# Mutating a minibinder against a MobA-like protein

The target is a MobA-like NTP transferase domain-containing protein from Rhodobacterales.

Target sequence: MTAAAGLVPVVILAAGQSRRMRGRDKLLEPLGGVAILRRQAEAALSLGVPVIVALPPAPHPRHDLLADLPVERLEVADAVEGLSHSLRAAIAALPEGTAGVMVMLGDLPGIGAPELATVLRARQNVPDAQAWQGATEDGAPGHPILLSSALFPQLADLTGDVGAGPLLRRLPEDARHLVPLPGLRARHDLDTPEDWDTYRAATGL

Starting binder: SPEARAFERRSLESLERLEAAIESGDFTGLERAELQFLLWRARRVLTELRRSGGDDSELRRRFGRLLEEVARAIEELREARRR

In silico complex, binder last:
């Protein structure tokens, strides 16, 4: 089985603001002594694939955090207008021949290398789908999301602040494969200092 | 142009050989990610060259330099593993 035609980079969407962290940047907050954004980048790198991180324009502390990692730091000037702008910019940066893209968020601490690998394997097991989307154990759609290159034209046309959700909902049922992950990790984001306190207490990180 | 198409064909063959070398090598995940990052930069330059019609000599030279960098990185990692 040749992997050369099946290049699937990871894109981490990390250009958004931390509006409910009382002046702190949630993506710089540590878990086990390492900032969450760096943990997510390292998890993606462990897959042995190219990693693109969508970031606010430099200078920004998120850039410094990742400067020594072999990731492409993609500046997204209009990211405040919503996730669709970051995603469009990432799709536009992909080389020709890219078979798909794995989309990750910077603030889902329960998504690491095992979860990314599980979604990657789902593409191999269900090759006729166009999207392989991480879901909660009970089936609620979340992240990470692996998108086939067949969807890239439609992703390039996204507008507004809604991201890929509407596109995914319009896919035929057999084109969108949900991939259950343990618990709520596919949707469990951290937005407030209280969310962080709760998560650290529950996990020991 | 015929020259641009010939360059593209050779470039795609070179990328496939280097990708195969990365895939067949006994590299750690991080080493593989580093090699794939370098190769990804080369793929981006080739995409840019195609968009420019294939005749941009600076992009051709940049692509060549990036391929040399990938090959060198592969060999350096192989030598480090021989110890």
């Amino acid at each position: 089985m040749t992997a050369a035609a099946g290049l699937v980079p990871v894109v981490i969407l990390a250009a958004g603001q931390s509006r409910r962290m009382r002046g702190r940047d949630k993506l710089l907050e540590p878990l086990g002594g390492v900032a969450i954004l760096r943990r997510q980048a390292e998890a993606a790198l462990s897959l042995g694939v190219p990693v693109i991180v969508a970031l606010p324009p430099a200078p920004h502390p998120r850039h410094d955090l990742l400067a020594d990692l072999p990731v492409e730091r993609l500046e997204v000037a209009d990211a405040v207008e919503g996730l669709s702008h970051s995603l469009r910019a990432a799709i536009a940066a992909l080389p020709e021949g890219t078979a798909g893209v794995m989309v990750m968020l910077g603030d889902l601490p329960g998504i690491g290398a095992p979860e990314l690998a599980t979604v990657l394997r789902a593409r191999q097991n269900v090759p006729d789908a166009q999207a392989w989307q991480g879901a909660t154990e009970d089936g609620a759609p979340g992240h990470p999301i692996l998108l086939s290159s067949a969807l890239f034209p439609q992703l390039a046309d996204l507008t507004g602040d809604v991201g890929a959700g509407p596109l995914l909902r319009r896919l035929p049922e057999d084109a969108r494969h949900l991939v259950p992950l343990p618990g709520l990790r596919a949707r469990h984001d951290l937005d407030t200092p209280e969310d962080w306190d709760t998560y650290r207490a529950a996990t020991g990180l | 142009s015929p020259e641009a198409r010939a360059f593209e064909r050779r470039s795609l063959e070179s990328l496939e050989r280097l990708e195969a070398a990365i895939e067949s090598g006994d590299f750690t995940g991080l080493e593989r990610a580093e090699l794939q990052f370098l190769l990804w930069r080369a793929r981006r330059v080739l995409t840019e060259l195609r968009r420019s019609g294939g005749d941009d000599s600076e992009l051709r030279r940049r692509f060549g330099r990036l391929l040399e960098e990938v090959a060198r990185a592969i060999e350096e990692l192989r030598e480090a593993r021989r110890r």

All structures and binding outcomes here are computed, not measured.

## Step 1: F37Q

Suppose someone swapped in F37Q, on the binder's second helix. Would that be an upgrade for binding?

Prediction: No, more of a wash. F37 lies against target P70, V71 and E72. Glutamine gives up E72 but reaches P50 and hydrogen-bonds to the V51 backbone, perhaps an even trade. The starting binder remains the template, the best design so far.

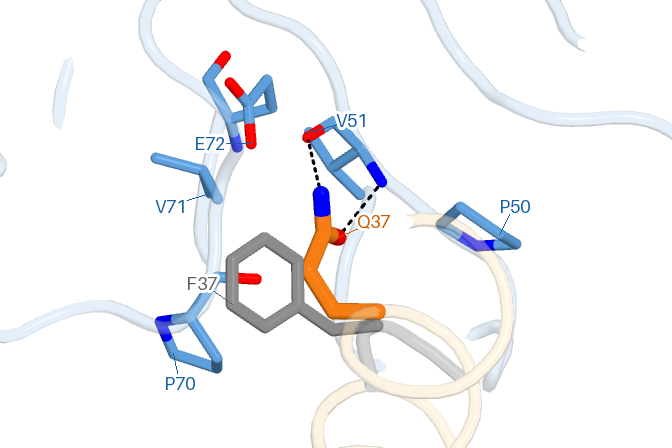
F37Q beside target P50, V51, P70, V71 and E72, with the old side chain gray, the new one orange and target residues blue. The close-ups each come from a single predicted structure, whose polar contacts are dashed; the text goes by what most predictions agree on, which may be fewer bonds.

## Step 2: A33L

How does A33L, one turn earlier, look for binding?

Prediction: Very poor; binding deteriorates sharply. A33 nestles against target L45 and G48, whereas the leucine variant cannot be placed reliably. Glycine lets a helix approach closely, probably leaving no room for leucine. Alanine stays.

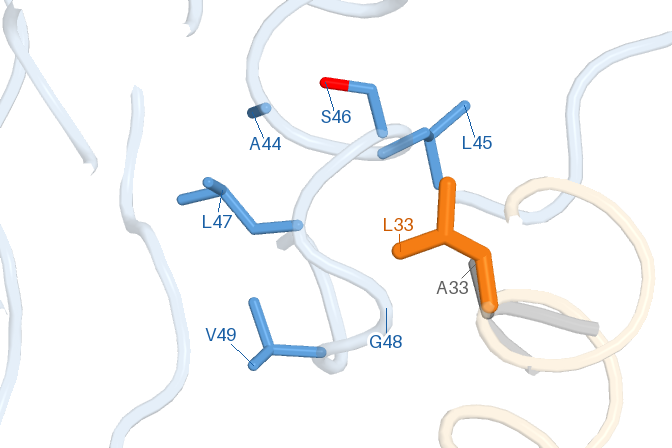
A33L, laid onto the template's pose, near target L45, G48 and V49.

## Step 3: E34D

What verdict would you give E34D, the next residue along, for binding the target?

Prediction: Strongly unfavourable; binding goes far down. E34 rests on target P70, but with aspartate no dependable complex emerges. The charge is the same, so aspartate's shorter reach or weaker helix preference may be responsible. Glutamate stays.

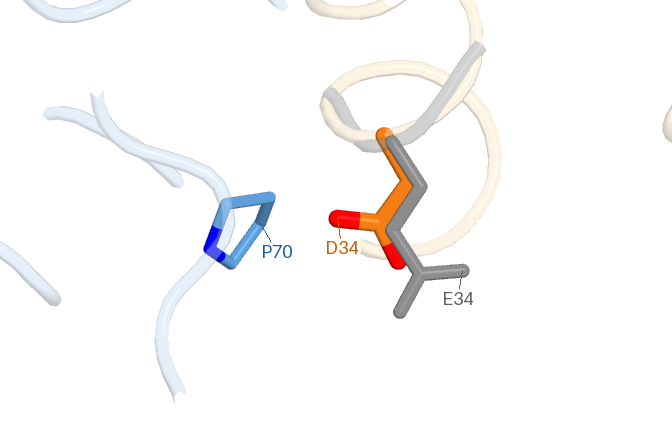
E34D, overlaid on the template's pose, beside target P70.

## Step 4: W40L

Would swapping in W40L, midway along helix 2, be an upgrade for binding?

Prediction: Yes, a large upgrade. Tryptophan spans target P50, I52, E72 and P95. Leucine keeps the nonpolar partners and releases E72, which binder R44 now packs against. A smaller side chain plausibly fits this hydrophobic patch without crowding the acidic residue. W40L enters the template.

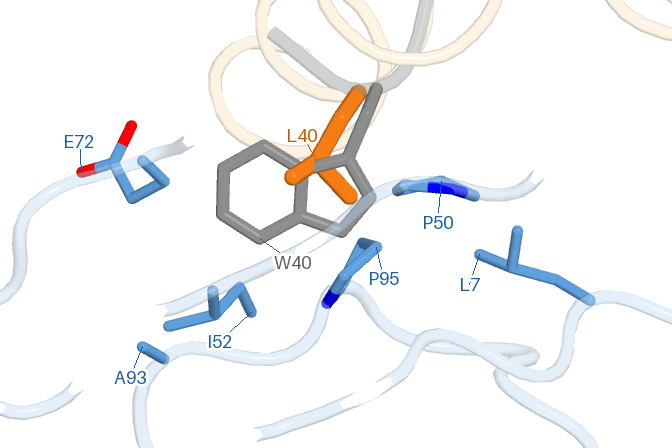
W40L among target P50, I52, E72 and P95.

## Step 5: L30K

How does L30K, near the start of helix 2, look for binding?

Prediction: Promising: binding improves. Leucine sits on target L45 and P70, while lysine only grazes L45, L69 and P70. Elsewhere, binder R51 gains a salt bridge to target E96, but binder L40 leaves I52 and R44 stops packing against E72. These mixed changes do not clearly explain the gain. The template now carries W40L/L30K.

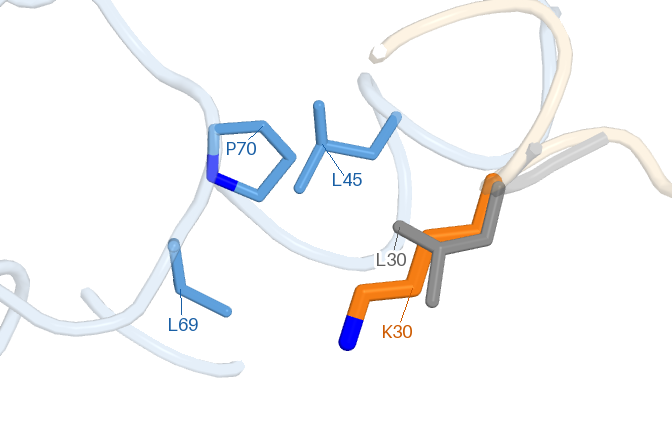
L30K near target L45, L69 and P70.

## Step 6: E34H

What verdict would you give E34H, on the same helix?

Prediction: Neutral; binding is flat. Histidine leans on target P70 just as glutamate does, suggesting that this contact needs no negative charge. The template keeps E34.

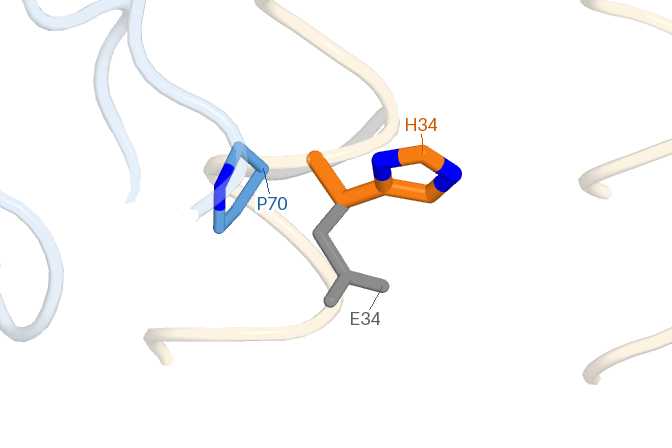
E34H beside target P70.

## Step 7: R44E

Suppose someone put R44E into helix 2. Would binding benefit?

Prediction: No, a severe downgrade. R44 forms a salt bridge with target E72, hydrogen-bonds to the A93 backbone and lies against A93 and P95. The variant has no trustworthy binding position. Glutamate cannot donate that hydrogen bond and would likely repel E72. Arginine stays.

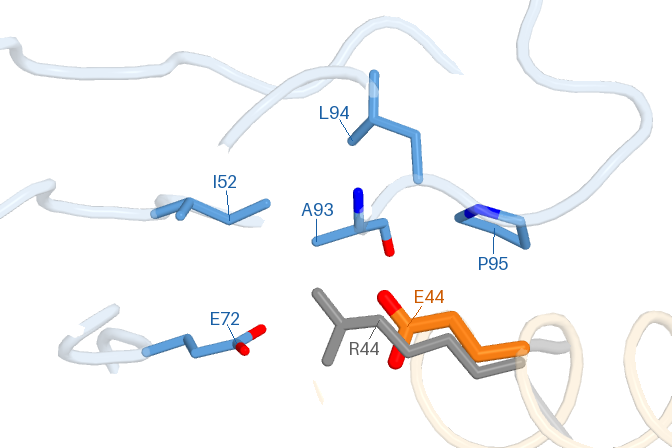
R44E, placed on the template's pose, near target E72, A93 and P95.

## Step 8: R32Q

How does R32Q, early in helix 2, look for binding?

Prediction: Unremarkable, with binding unchanged. Both side chains touch target G48, so arginine's charge appears to add little here. The template keeps R32.

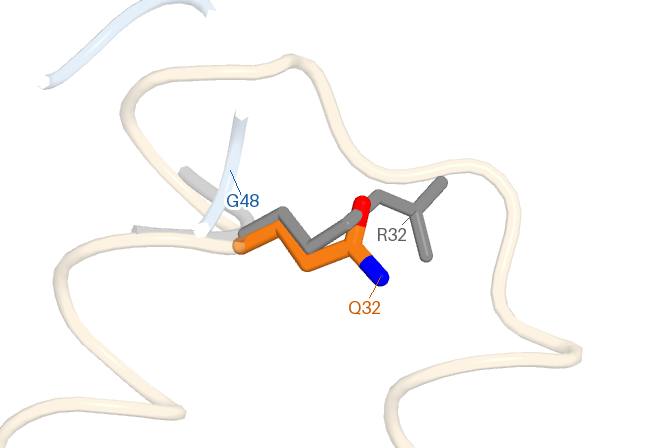
R32Q beside target G48.

## Step 9: R43Q

What verdict would you give the same substitution later in the helix, R43Q?

Prediction: Very unfavourable; binding drops steeply. Glutamine preserves arginine's contact with target P95, though binder R51 loses its salt bridge to target E96. Arginine's length or charge may help position this end of the helix, but the contacts hardly account for so large a loss. R43 stays.

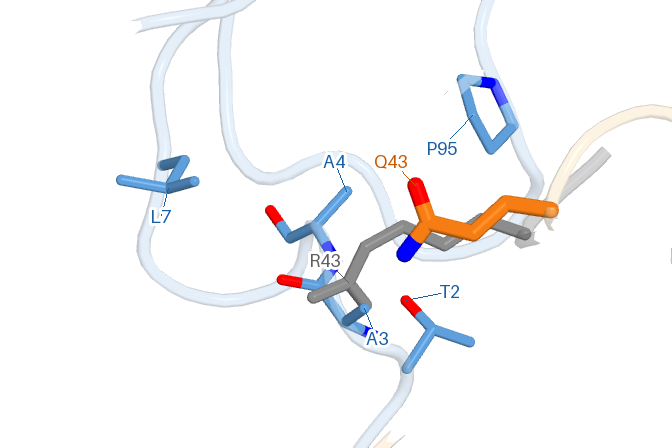
R43Q near target L7 and P95.

## Step 10: S57A

Would S57A, over in helix 3, be an upgrade for binding?

Prediction: No, about even. Alanine generally suits helices better than serine, but neither residue makes lasting contact with the target. The template is unchanged.

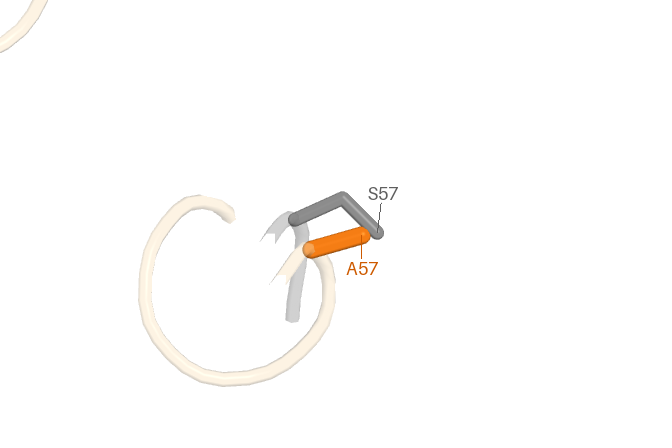
S57A, with no target residue close enough to draw.

## Step 11: F37L

Back in helix 2, how does F37L look for binding?

Prediction: Promising: binding strengthens. Leucine retains target V71 and E72 and trades P70 for P50, while binder R41 gains a salt bridge to E72. Glutamine also reached P50 without benefit, on an earlier template, so leucine's nonpolar surface or the new bridge may matter. The template becomes W40L/L30K/F37L.

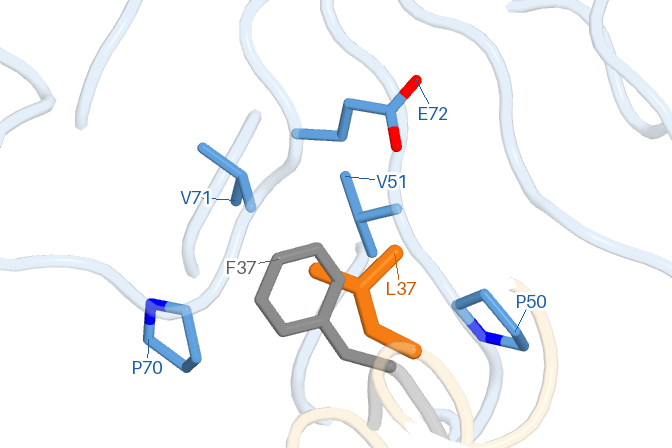
F37L among target P50, P70, V71 and E72.

## Step 12: R41Q

What verdict would you give R41Q, one turn further along?

Prediction: Neutral; binding holds level. Glutamine loses the salt bridge to target E72 and finds no regular partner. That bridge therefore seems dispensable, making leucine's own fit the likelier reason for the previous gain. The template keeps R41.

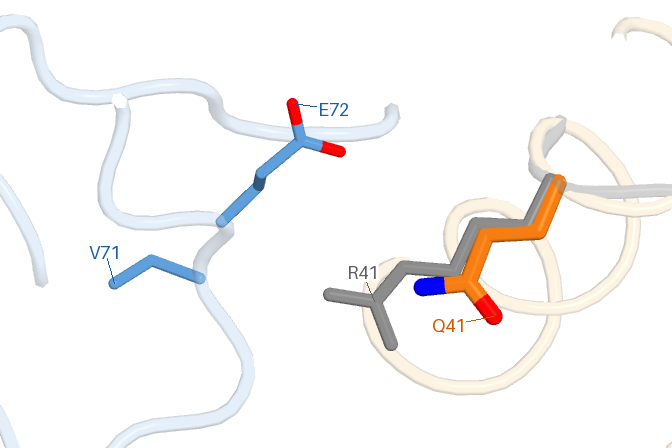
R41Q near target V71 and E72.

## Step 13: E34Y

Suppose someone swapped E34Y into helix 2. Would that be an upgrade?

Prediction: No, binding is much the same. Tyrosine rests on target P70, as glutamate and histidine do. The position apparently accepts varied side chains that are longer than aspartate. E34 remains.

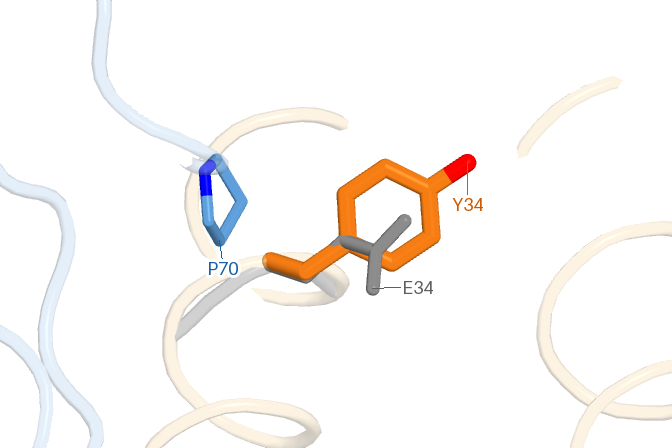
E34Y beside target P70.

## Step 14: K30W

How does K30W, near the start of that helix, look for binding?

Prediction: Unremarkable, with no real change. In this template, lysine lies against target L45 and P70. Tryptophan leaves P70, spreads over E42, L45, S46 and L69, and hydrogen-bonds to the E42 backbone. A broader footprint need not bring a predicted gain, and K30 stays.

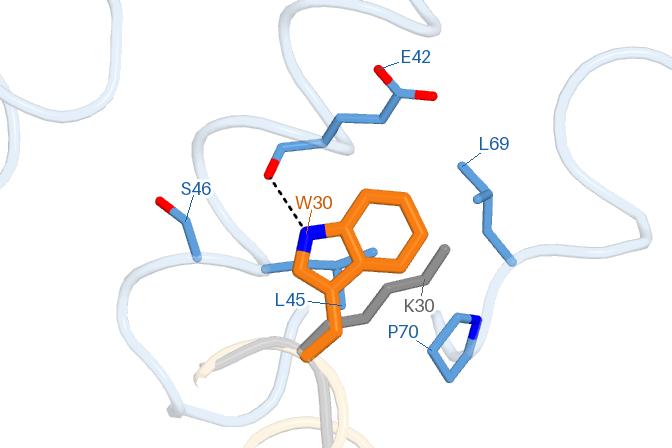
K30W among target E42, L45, S46, L69 and P70.

## Step 15: R32K

What verdict would you give R32K, also in helix 2?

Prediction: Neutral; binding is flat. Lysine touches target G48 like arginine and glutamine, suggesting that the chemistry of the tip matters little. The template keeps R32.

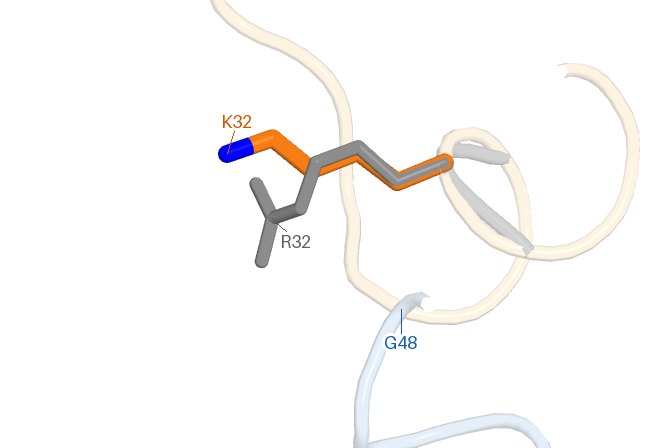
R32K beside target G48.

## Step 16: R50M

Would R50M, at the far end of helix 2, be an upgrade for binding?

Prediction: No, it comes out about even. R50 forms a salt bridge with target E96, whereas methionine has no persistent target contact. Exposed charge pairs compete with water, which may explain the small effect. The template is unchanged.

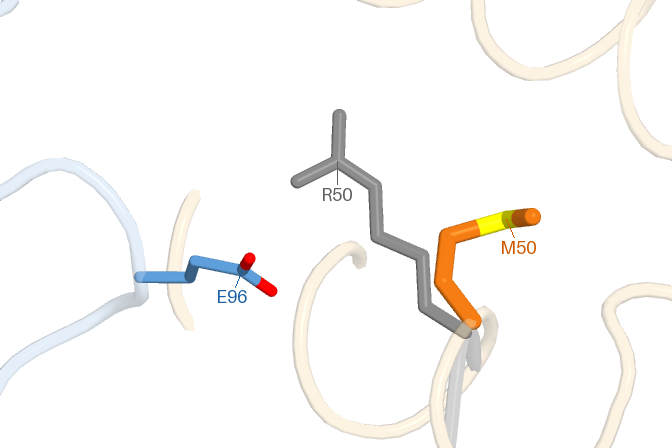
R50M near target E96.

## Step 17: R50L

How does R50L, at that same position, look for binding?

Prediction: Unremarkable, with binding level. Leucine also gives up target E96 without finding another partner, again suggesting that this bridge is optional. R50 remains.

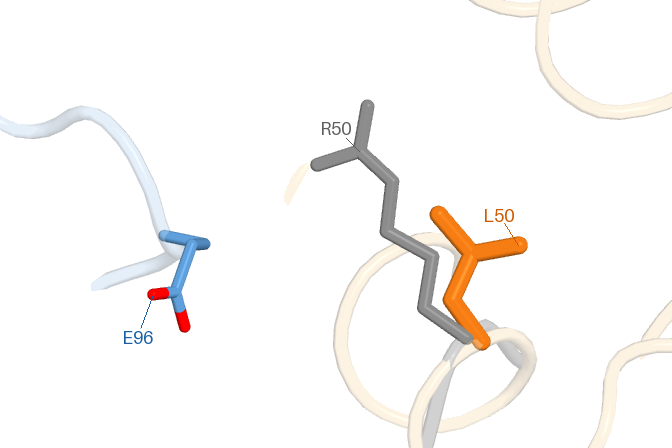
R50L near target E96.

## What the predictions favor

The best design carries L30K/F37L/W40L. It is predicted to bind far better than the starting binder, through a confidently modelled interface.

Final binder: SPEARAFERRSLESLERLEAAIESGDFTGKERAELQLLLLRARRVLTELRRSGGDDSELRRRFGRLLEEVARAIEELREARRR

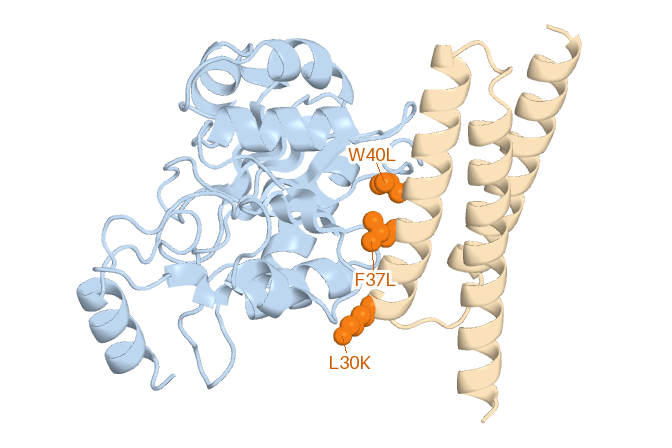
The final complex, with the target pale blue, the binder pale orange and side chains that differ from the start as orange spheres.

The predictions favor one helix carrying the interface, with medium-sized nonpolar residues at its centre. Leucine outperforms the original aromatics at binder position 37, against target P50, V71 and E72, and especially at 40, against P50 and P95. Position 33 favors a small side chain facing target L45 and G48.

They also favor arginine at binder position 44, engaging target E72 and the A93 backbone, and at 43, against P95. At 30, lysine beats leucine, and tryptophan matches lysine. Binder Q36 on target P50 and T47 on E96 are untested.

Binder positions 32, 41, 50 and 57 tolerate the substitutions tried, and 34 accepts glutamate, histidine or tyrosine. For predicted binding, avoid bulk at 33, aspartate at 34, glutamine at 43 and a negative charge at 44.